# Side-chain changes in a minibinder for a YjbR family protein

The target was a YjbR family protein from the Terrabacteria group.

Target sequence: MSEHSKVTVDEAILAPVRAICLAYPEAIETETFGAPTFQVRSKNFAMLHQPEGRTAVWCKAPPGAQAAYVTSEPDRYYAPPYLGPKGWVAAWLDPERTPDWDEIAAIIDESYRLVAPKRLVARLDSE

Starting binder sequence: SNEDAEELEKLMEKHPKVREKLYRKYGFYVDKEGNILDENGKIMYSKDFDKLLALLLTILYITSKHGITLKELLEDFKKIEEESQ

The predicted pose of the binder on its target:
């Protein structure tokens, strides 16, 4: 495994994730261990991860929502390692599963609202 | 397991000096400002980053990169703790 390798994400996945994430107030793109990560005020609200060569987005979820997603659609969602007990949910973005981008956007929206400062969330609601 | 992850998290929160030794063993450093750096001096996590998230992502990175289990990492932490006394 390359010590300095950058995670390469298919543009068919990365472009829509960027379009959703970077539309939020003060959202920036950075990297976590070489993988694209989206932050507001130094808090991650969406992280791309490639377990076993598949691509997923990891997001913070409201109480109970992770369990609801994973239980109802276990082929689309999973609880990520170590972060799952802290309320994070992972959504698979594999092209052959044709992600529901409206659903992905809703999950990202919920995550942003949980981690962003209240002032920015209030601004989002007024716009 | 999630139980092992929670135990390691709590131990690392209670024993910051042991945590720093564990980090150094796996190529991470904490500067005087509280930033977490790699061995080349690149900031991996700024001092303003969510501390719990940084801890959990670092654990995930270590176990994944070095091909060790979470239980093995927990045992390594405890060994370092014993050697620090």
């Amino acid at each position: 495994m390359s010590e300095h390798s950058k995670v390469t994400v298919d543009e068919a996945i990365l472009a829509p994730v960027r379009a959703i994430c970077l539309a939020y107030p003060e959202a920036i793109e950075t990297e976590t261990f070489g993988a694209p990560t989206f932050q507001v005020r130094s808090k991650n609200f969406a992280m791309l991860h490639q377990p076993e060569g598949r691509t997923a987005v990891w997001c913070k979820a409201p109480p109970g929502a992770q369990a609801a997603y994973v239980t109802s659609e276990p082929d689309r969602y999973y609880a990520p390692p170590y972060l799952g007990p802290k309320g994070w949910v992972a959504a698979w973005l594999d092209p052959e599963r044709t992600p529901d981008w409206d659903e992905i956007a809703a999950i990202i929206d919920e995550s942003y609202r949980l981690v962003a400062p209240k002032r920015l969330v209030a601004r989002l609601d007024s716009e | 397991s999630n139980e092992d992850a929670e135990e390691l998290e709590k131990l690392m929160e209670k024993h910051p000096k042991v945590r720093e030794k564990l980090y150094r063993k796996y190529g991470f450093y904490v500067d005087k400002e509280g930033n977490i750096l790699d061995e080349n001096g690149k900031i991996m996590y700024s001092k303003d980053f969510d501390k719990l998230l940084a801890l959990l992502l670092t654990i995930l990175y270590i176990t994944s990169k070095h091909g060790i289990t979470l239980k093995e990492l927990l045992e390594d932490f405890k060994k370092i703790e014993e050697e620090s006394q």

Every structure and binding effect described here was computed, not measured.

## Round 1: Leu56

Lysine in place of Leu56, in the binder's third helix, was predicted to be severely damaging relative to the starting design, which remained the reference. Leucine had rested against the target's Leu83 and Lys86; with lysine, the binder could not be placed reliably. A positive charge probably suited neither the hydrocarbon of one neighbour nor the like charge of the other.

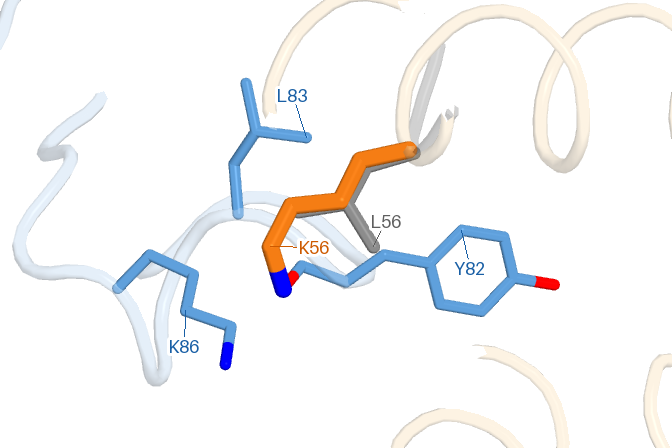
Lysine (orange) in place of binder Leu56 (gray), overlaid on the reference pose, with target Tyr82, Leu83 and Lys86 (blue). In every panel, a dashed line is a polar contact in that particular model; the discussion ignores those that don't recur across predictions.

## Round 2: Tyr45

With methionine in place of Tyr45, the design was predicted to bind better and became the reference. Both side chains reached from a binder loop to the target's Phe33. Flexible methionine may have fitted that ring more comfortably, although the contacts alone did not explain the gain.

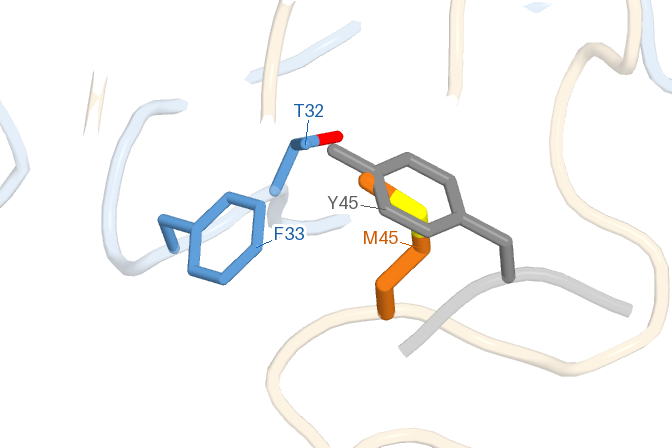
Methionine in place of binder Tyr45, with target Thr32 and Phe33.

## Round 3: Asp50

Glycine in place of Asp50 was predicted to diminish binding greatly and was discarded. This binder loop residue had lain against the target's Lys43 and shared a backbone hydrogen bond with its Ser42. The variant gave no dependable complex, perhaps because glycine both loosened the loop and removed an acid beside a positive charge.

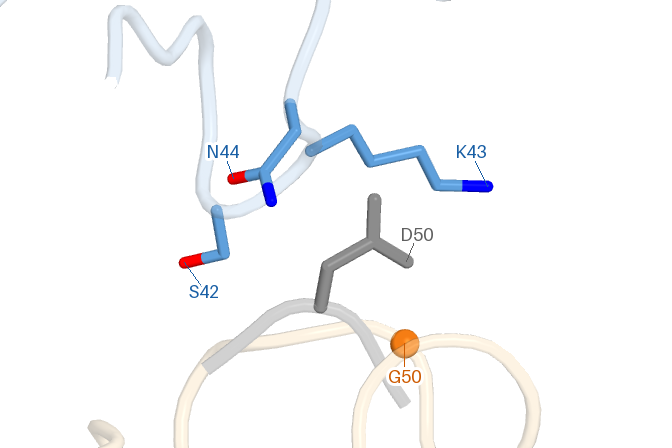
Glycine in place of binder Asp50, with target Ser42, Lys43 and Asn44.

## Round 4: Asp48

Leucine in place of Asp48 was predicted to be tolerated, and the reference stood. This loop position traded a backbone hydrogen bond to target Ser42 for contact with target Asn44. Among other shifts, binder Phe49 gained a backbone bond to Ser42, while binder Lys42 lost its salt bridge to target Glu31. Gains and losses apparently balanced.

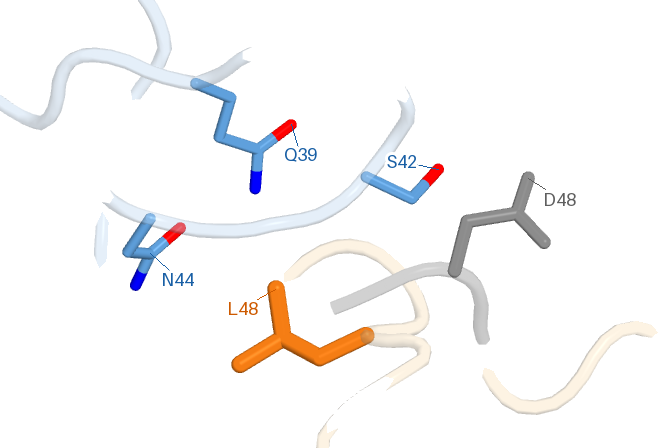
Leucine in place of binder Asp48, the old binder overlaid on the new pose, with target Gln39, Ser42 and Asn44.

## Round 5: Met44

Glutamate in place of Met44 was predicted to be highly damaging and was not kept. From a binder loop, methionine had engaged target Phe33 through both packing and a hydrogen bond between backbones. No convincing arrangement emerged with glutamate, suggesting that this reference depended on the nonpolar contact.

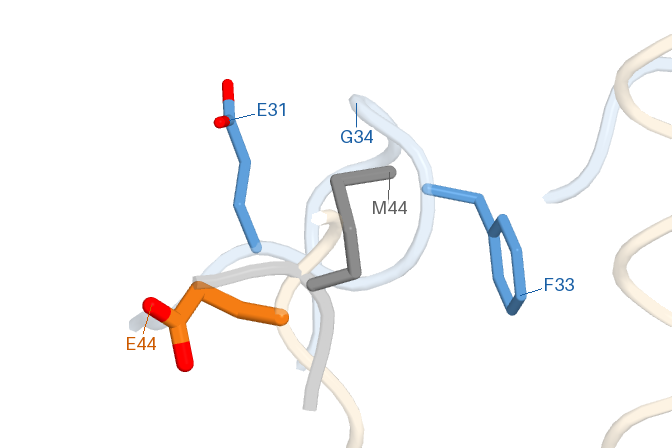
Glutamate in place of binder Met44, with target Glu31, Phe33 and Gly34.

## Round 6: Leu60

A binder with lysine in place of Leu60 was predicted to bind far worse and was set aside. Leucine, on the third helix, had nestled against the target's Trp58, Pro81 and Tyr82. Lysine kept both aromatic partners but exchanged Pro81 for target His49. Confining a charge among these rings was probably costly.

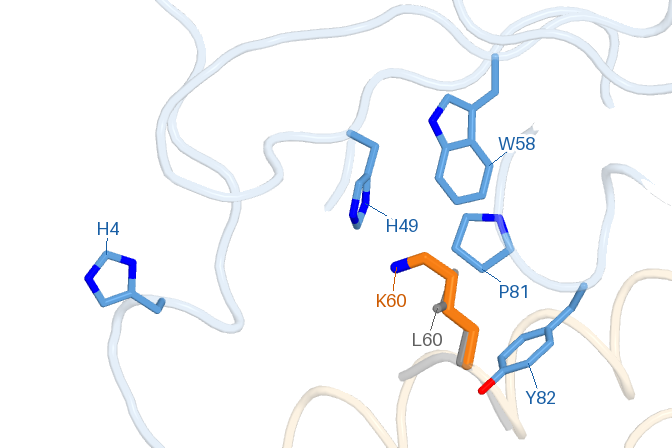
Lysine in place of binder Leu60, with target His4, His49, Trp58, Pro81 and Tyr82.

## Round 7: Phe28

Serine in place of Phe28 was predicted to diminish binding, leaving the reference unchanged. The binder loop's phenylalanine had touched target Phe33, whereas serine found no lasting partner, presumably being too short and polar. New contacts from binder Met45 to target Thr32 and binder Leu57 to Phe33 did not compensate.

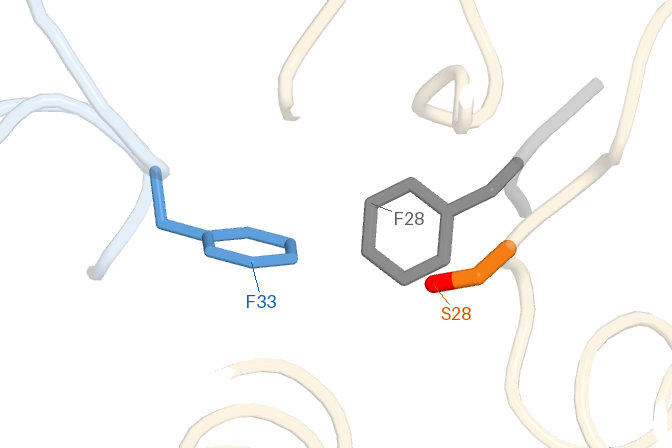
Serine in place of binder Phe28, with target Phe33.

## Round 8: Thr63

On the third helix, leucine in place of Thr63 was predicted to be damaging and was dropped. Threonine had only grazed target Tyr82, and leucine met it more fully. However, binder Ile59 lost that ring and binder Leu57 lost target Leu83. Despite gains elsewhere, the larger side chain may have unsettled its neighbours' packing.

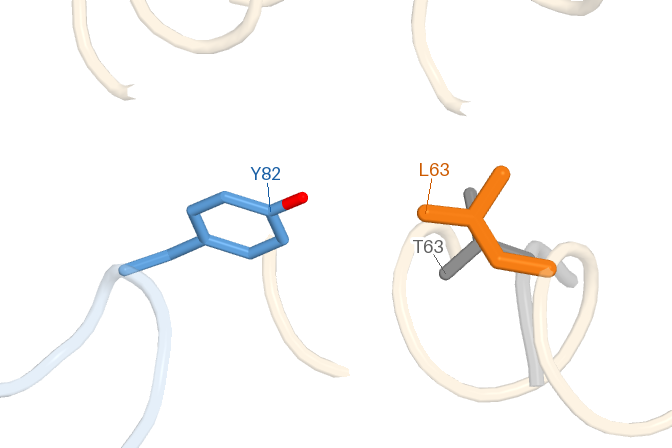
Leucine in place of binder Thr63, with target Tyr82.

## Round 9: Thr58

Arginine in place of Thr58 was predicted to diminish binding sharply and went no further. Threonine had met target Phe33 from the binder's third helix, while the arginine variant had no well-defined placement. There was probably little room for a long, charged side chain beside the ring.

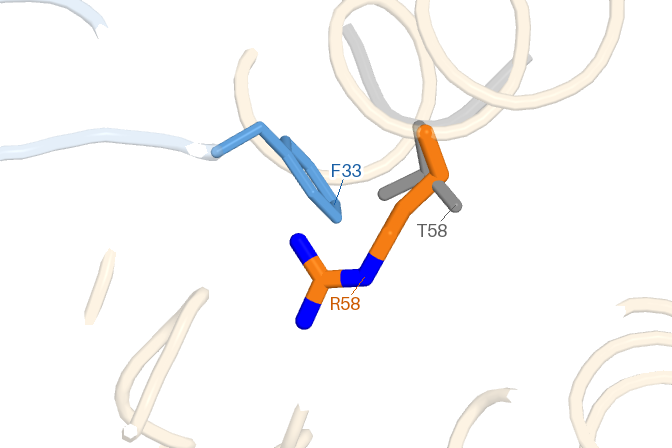
Arginine in place of binder Thr58, overlaid on the reference pose, with target Phe33.

## Round 10: Leu56

With phenylalanine in place of Leu56, the design was predicted to bind much worse, so leucine stayed. In this reference it lay among the target's Tyr82, Leu83 and Lys86; phenylalanine left the binder's position uncertain. Hydrophobicity alone seemed insufficient, the rigid ring perhaps being too bulky.

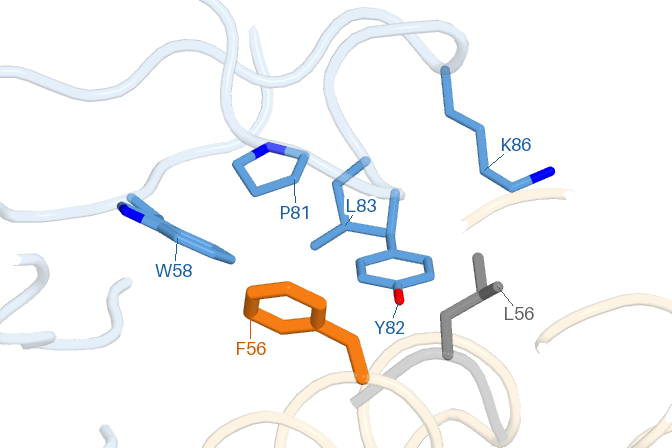
Phenylalanine in place of binder Leu56, with target Trp58, Pro81, Tyr82, Leu83 and Lys86.

## Round 11: Leu56

Glutamate in place of Leu56 was predicted to be very damaging and was rejected. It retained contact with target Tyr82 and formed a salt bridge with target Lys86, but both it and binder Leu57 parted from target Leu83. The charge pair apparently could not repay the lost hydrophobic packing.

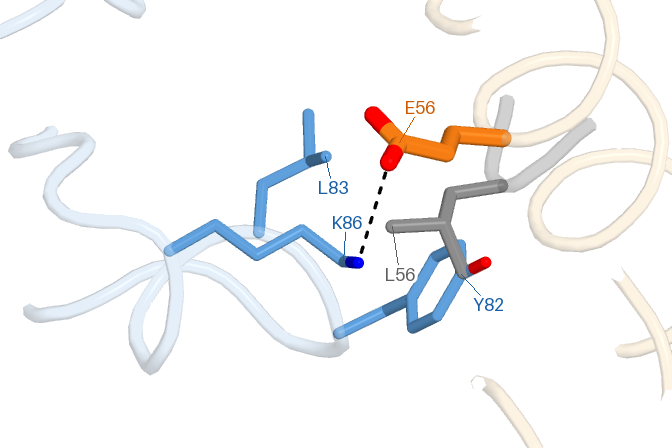
Glutamate in place of binder Leu56, with target Tyr82, Leu83 and Lys86.

## Round 12: Leu52

Glutamate in place of Leu52 was predicted to boost binding greatly, and it joined Met45 in the reference. The binder loop's leucine had lacked a consistent partner, whereas glutamate formed a salt bridge with target Lys43. Binder Leu57 also reached target Thr32, although binder Glu9 lost its bridge to target Lys86 and binder Phe49 left target Asn44. Turning an underused hydrophobic position into a complementary charge probably explained the gain.

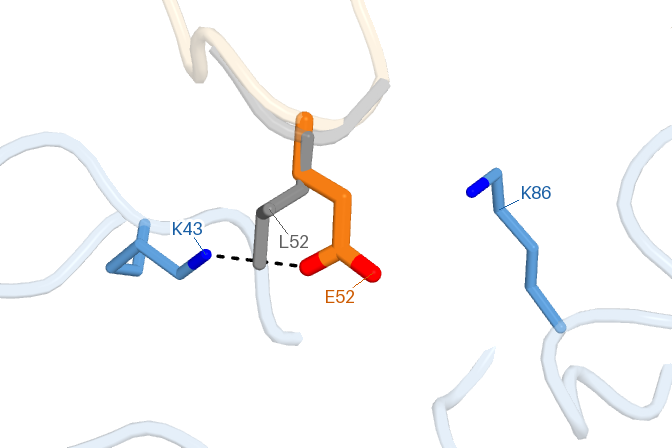
Glutamate in place of binder Leu52, with target Lys43 and Lys86.

## Round 13: Asn2

Threonine in place of Asn2, in the binder's first helix, was predicted to be neutral and was not adopted. Contact with target Pro85 survived, but the hydrogen bond to target Tyr82's backbone disappeared. A new bond from binder Thr63 to Tyr82 may have offset the loss.

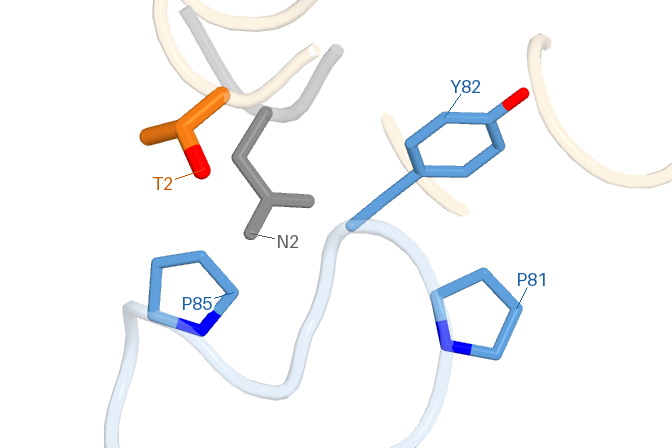
Threonine in place of binder Asn2, with target Pro81, Tyr82 and Pro85.

## Round 14: Ile59

The variant with threonine in place of Ile59 was predicted to bind far worse and was abandoned. Either residue touched target Tyr82 from the third helix, but other contacts were reshuffled: binder Ala5 lost Tyr82, for example, while binder Glu9 regained target Lys86. Smaller, more polar threonine possibly covered the tyrosine less well.

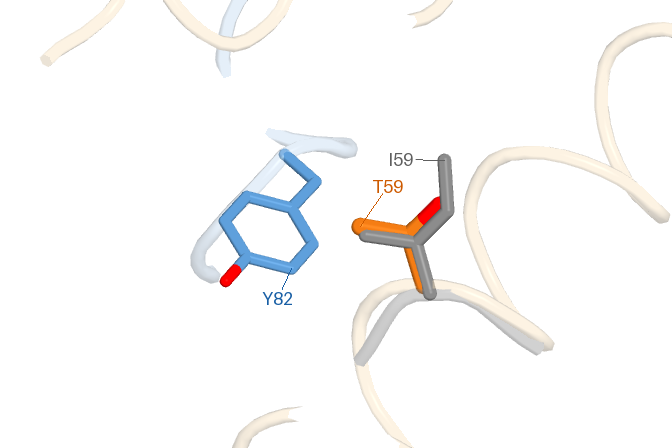
Threonine in place of binder Ile59, with target Tyr82.

## Round 15: Asn2

Aspartate in place of Asn2 was predicted to be tolerated, without displacing the reference. Similar in shape to asparagine, it preserved both the hydrogen bond to target Tyr82's backbone and the contact with target Pro85. The added charge appeared unimportant.

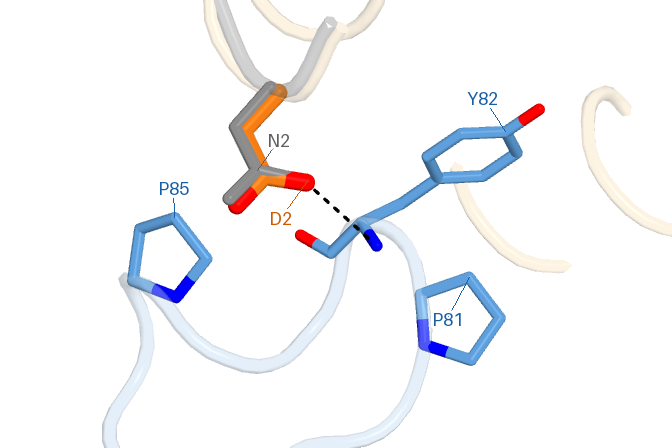
Aspartate in place of binder Asn2, with target Pro81, Tyr82 and Pro85.

## Round 16: Met44

Glutamate in place of Met44, tried on the current reference, was predicted to leave binding about the same; methionine stayed. Glutamate maintained the packing and backbone bond with target Phe33. Only binder Glu52 distinguished this setting from round 5, where the same change was predicted to be highly damaging, so its salt bridge may have steadied the complex.

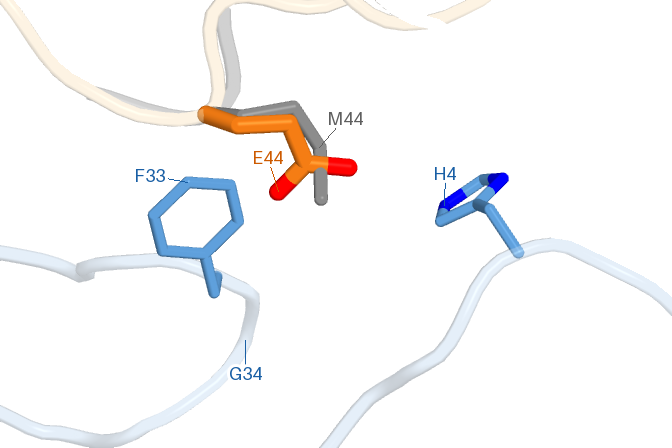
Glutamate in place of binder Met44, with target His4, Phe33 and Gly34.

## Round 17: Phe28

Leucine in place of Phe28 was predicted to be advantageous and entered the reference. Contact with target Phe33 persisted, while binder Leu57 lost target Thr32. Together with the serine result, this suggested a need for nonpolar bulk but not for a ring; the contacts did not reveal why leucine surpassed phenylalanine.

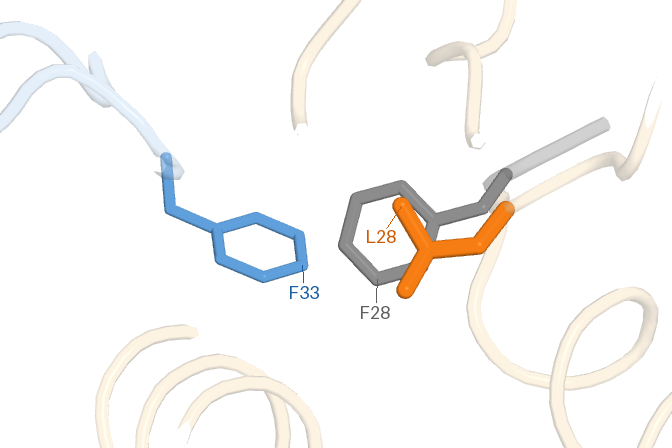
Leucine in place of binder Phe28, with target Phe33.

## Round 18: Phe49

Asparagine in place of Phe49 was predicted to boost binding and was carried forward. Both residues merely brushed the target's Gln39 and Ser42. However, binder Asp50 gained a backbone hydrogen bond with Ser42, and binder Ile36 reached target Phe33. The benefit was plausibly indirect, through a better-seated loop.

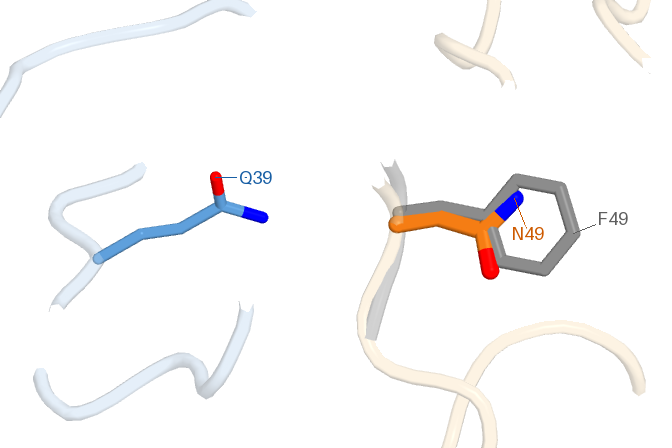
Asparagine in place of binder Phe49, with target Gln39.

## Round 19: Leu60

Glutamine in place of Leu60 was predicted to be tolerated but was not retained. It kept the target's Trp58, Pro81 and Tyr82 as partners and added a hydrogen bond to Pro81's backbone, while some contacts elsewhere lapsed, including binder Leu53 with target Leu83. Neutral polarity seemed more acceptable here than lysine's charge, though the references differed.

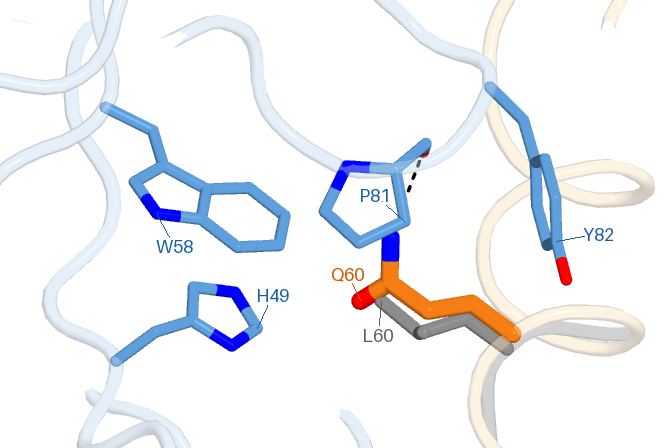
Glutamine in place of binder Leu60, with target His49, Trp58, Pro81 and Tyr82.

## The resulting design

The best design combined leucine in place of Phe28, methionine in place of Tyr45, asparagine in place of Phe49 and glutamate in place of Leu52. It was predicted to bind far better than the start, with a confidently modelled interface.

Final binder sequence: SNEDAEELEKLMEKHPKVREKLYRKYGLYVDKEGNILDENGKIMMSKDNDKELALLLTILYITSKHGITLKELLEDFKKIEEESQ

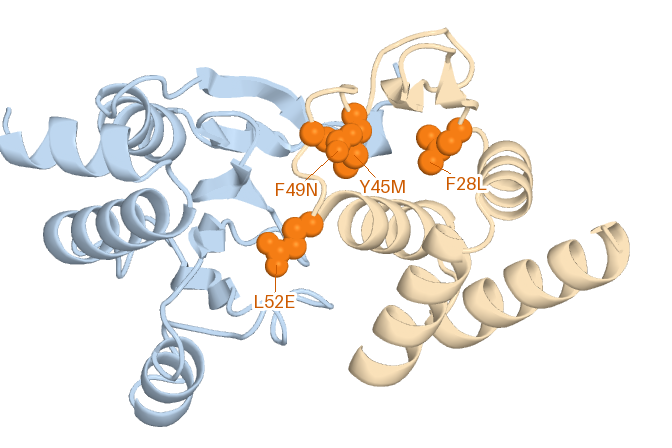
The final complex, with the target pale blue, the binder pale orange and side chains differing from the start as orange spheres.

## What this target wants from a binder

The predictions favored well-fitted nonpolar packing at two target loops. Around target Phe33, they preferred binder Leu28 and Met45 to aromatic residues, alongside compact Thr58, with methionine the safer choice at position 44. Around target Tyr82 and Leu83, they favored binder Leu56 and Ile59, leucine or glutamine at position 60, and threonine over leucine at 63.

Near target Ser42 and Lys43, they favored a polar, acidic binder loop bearing Asn49, Asp50 and Glu52. Binder positions 2 and 48 accepted the changes tried.

In the binder, the predictions argued against charge or an aromatic ring at 56, positive charge at 58 or 60, small polar residues at 28 or 59, and glycine at 50. A new salt bridge was favored where it put an idle side chain to use, but not where it displaced hydrophobic packing.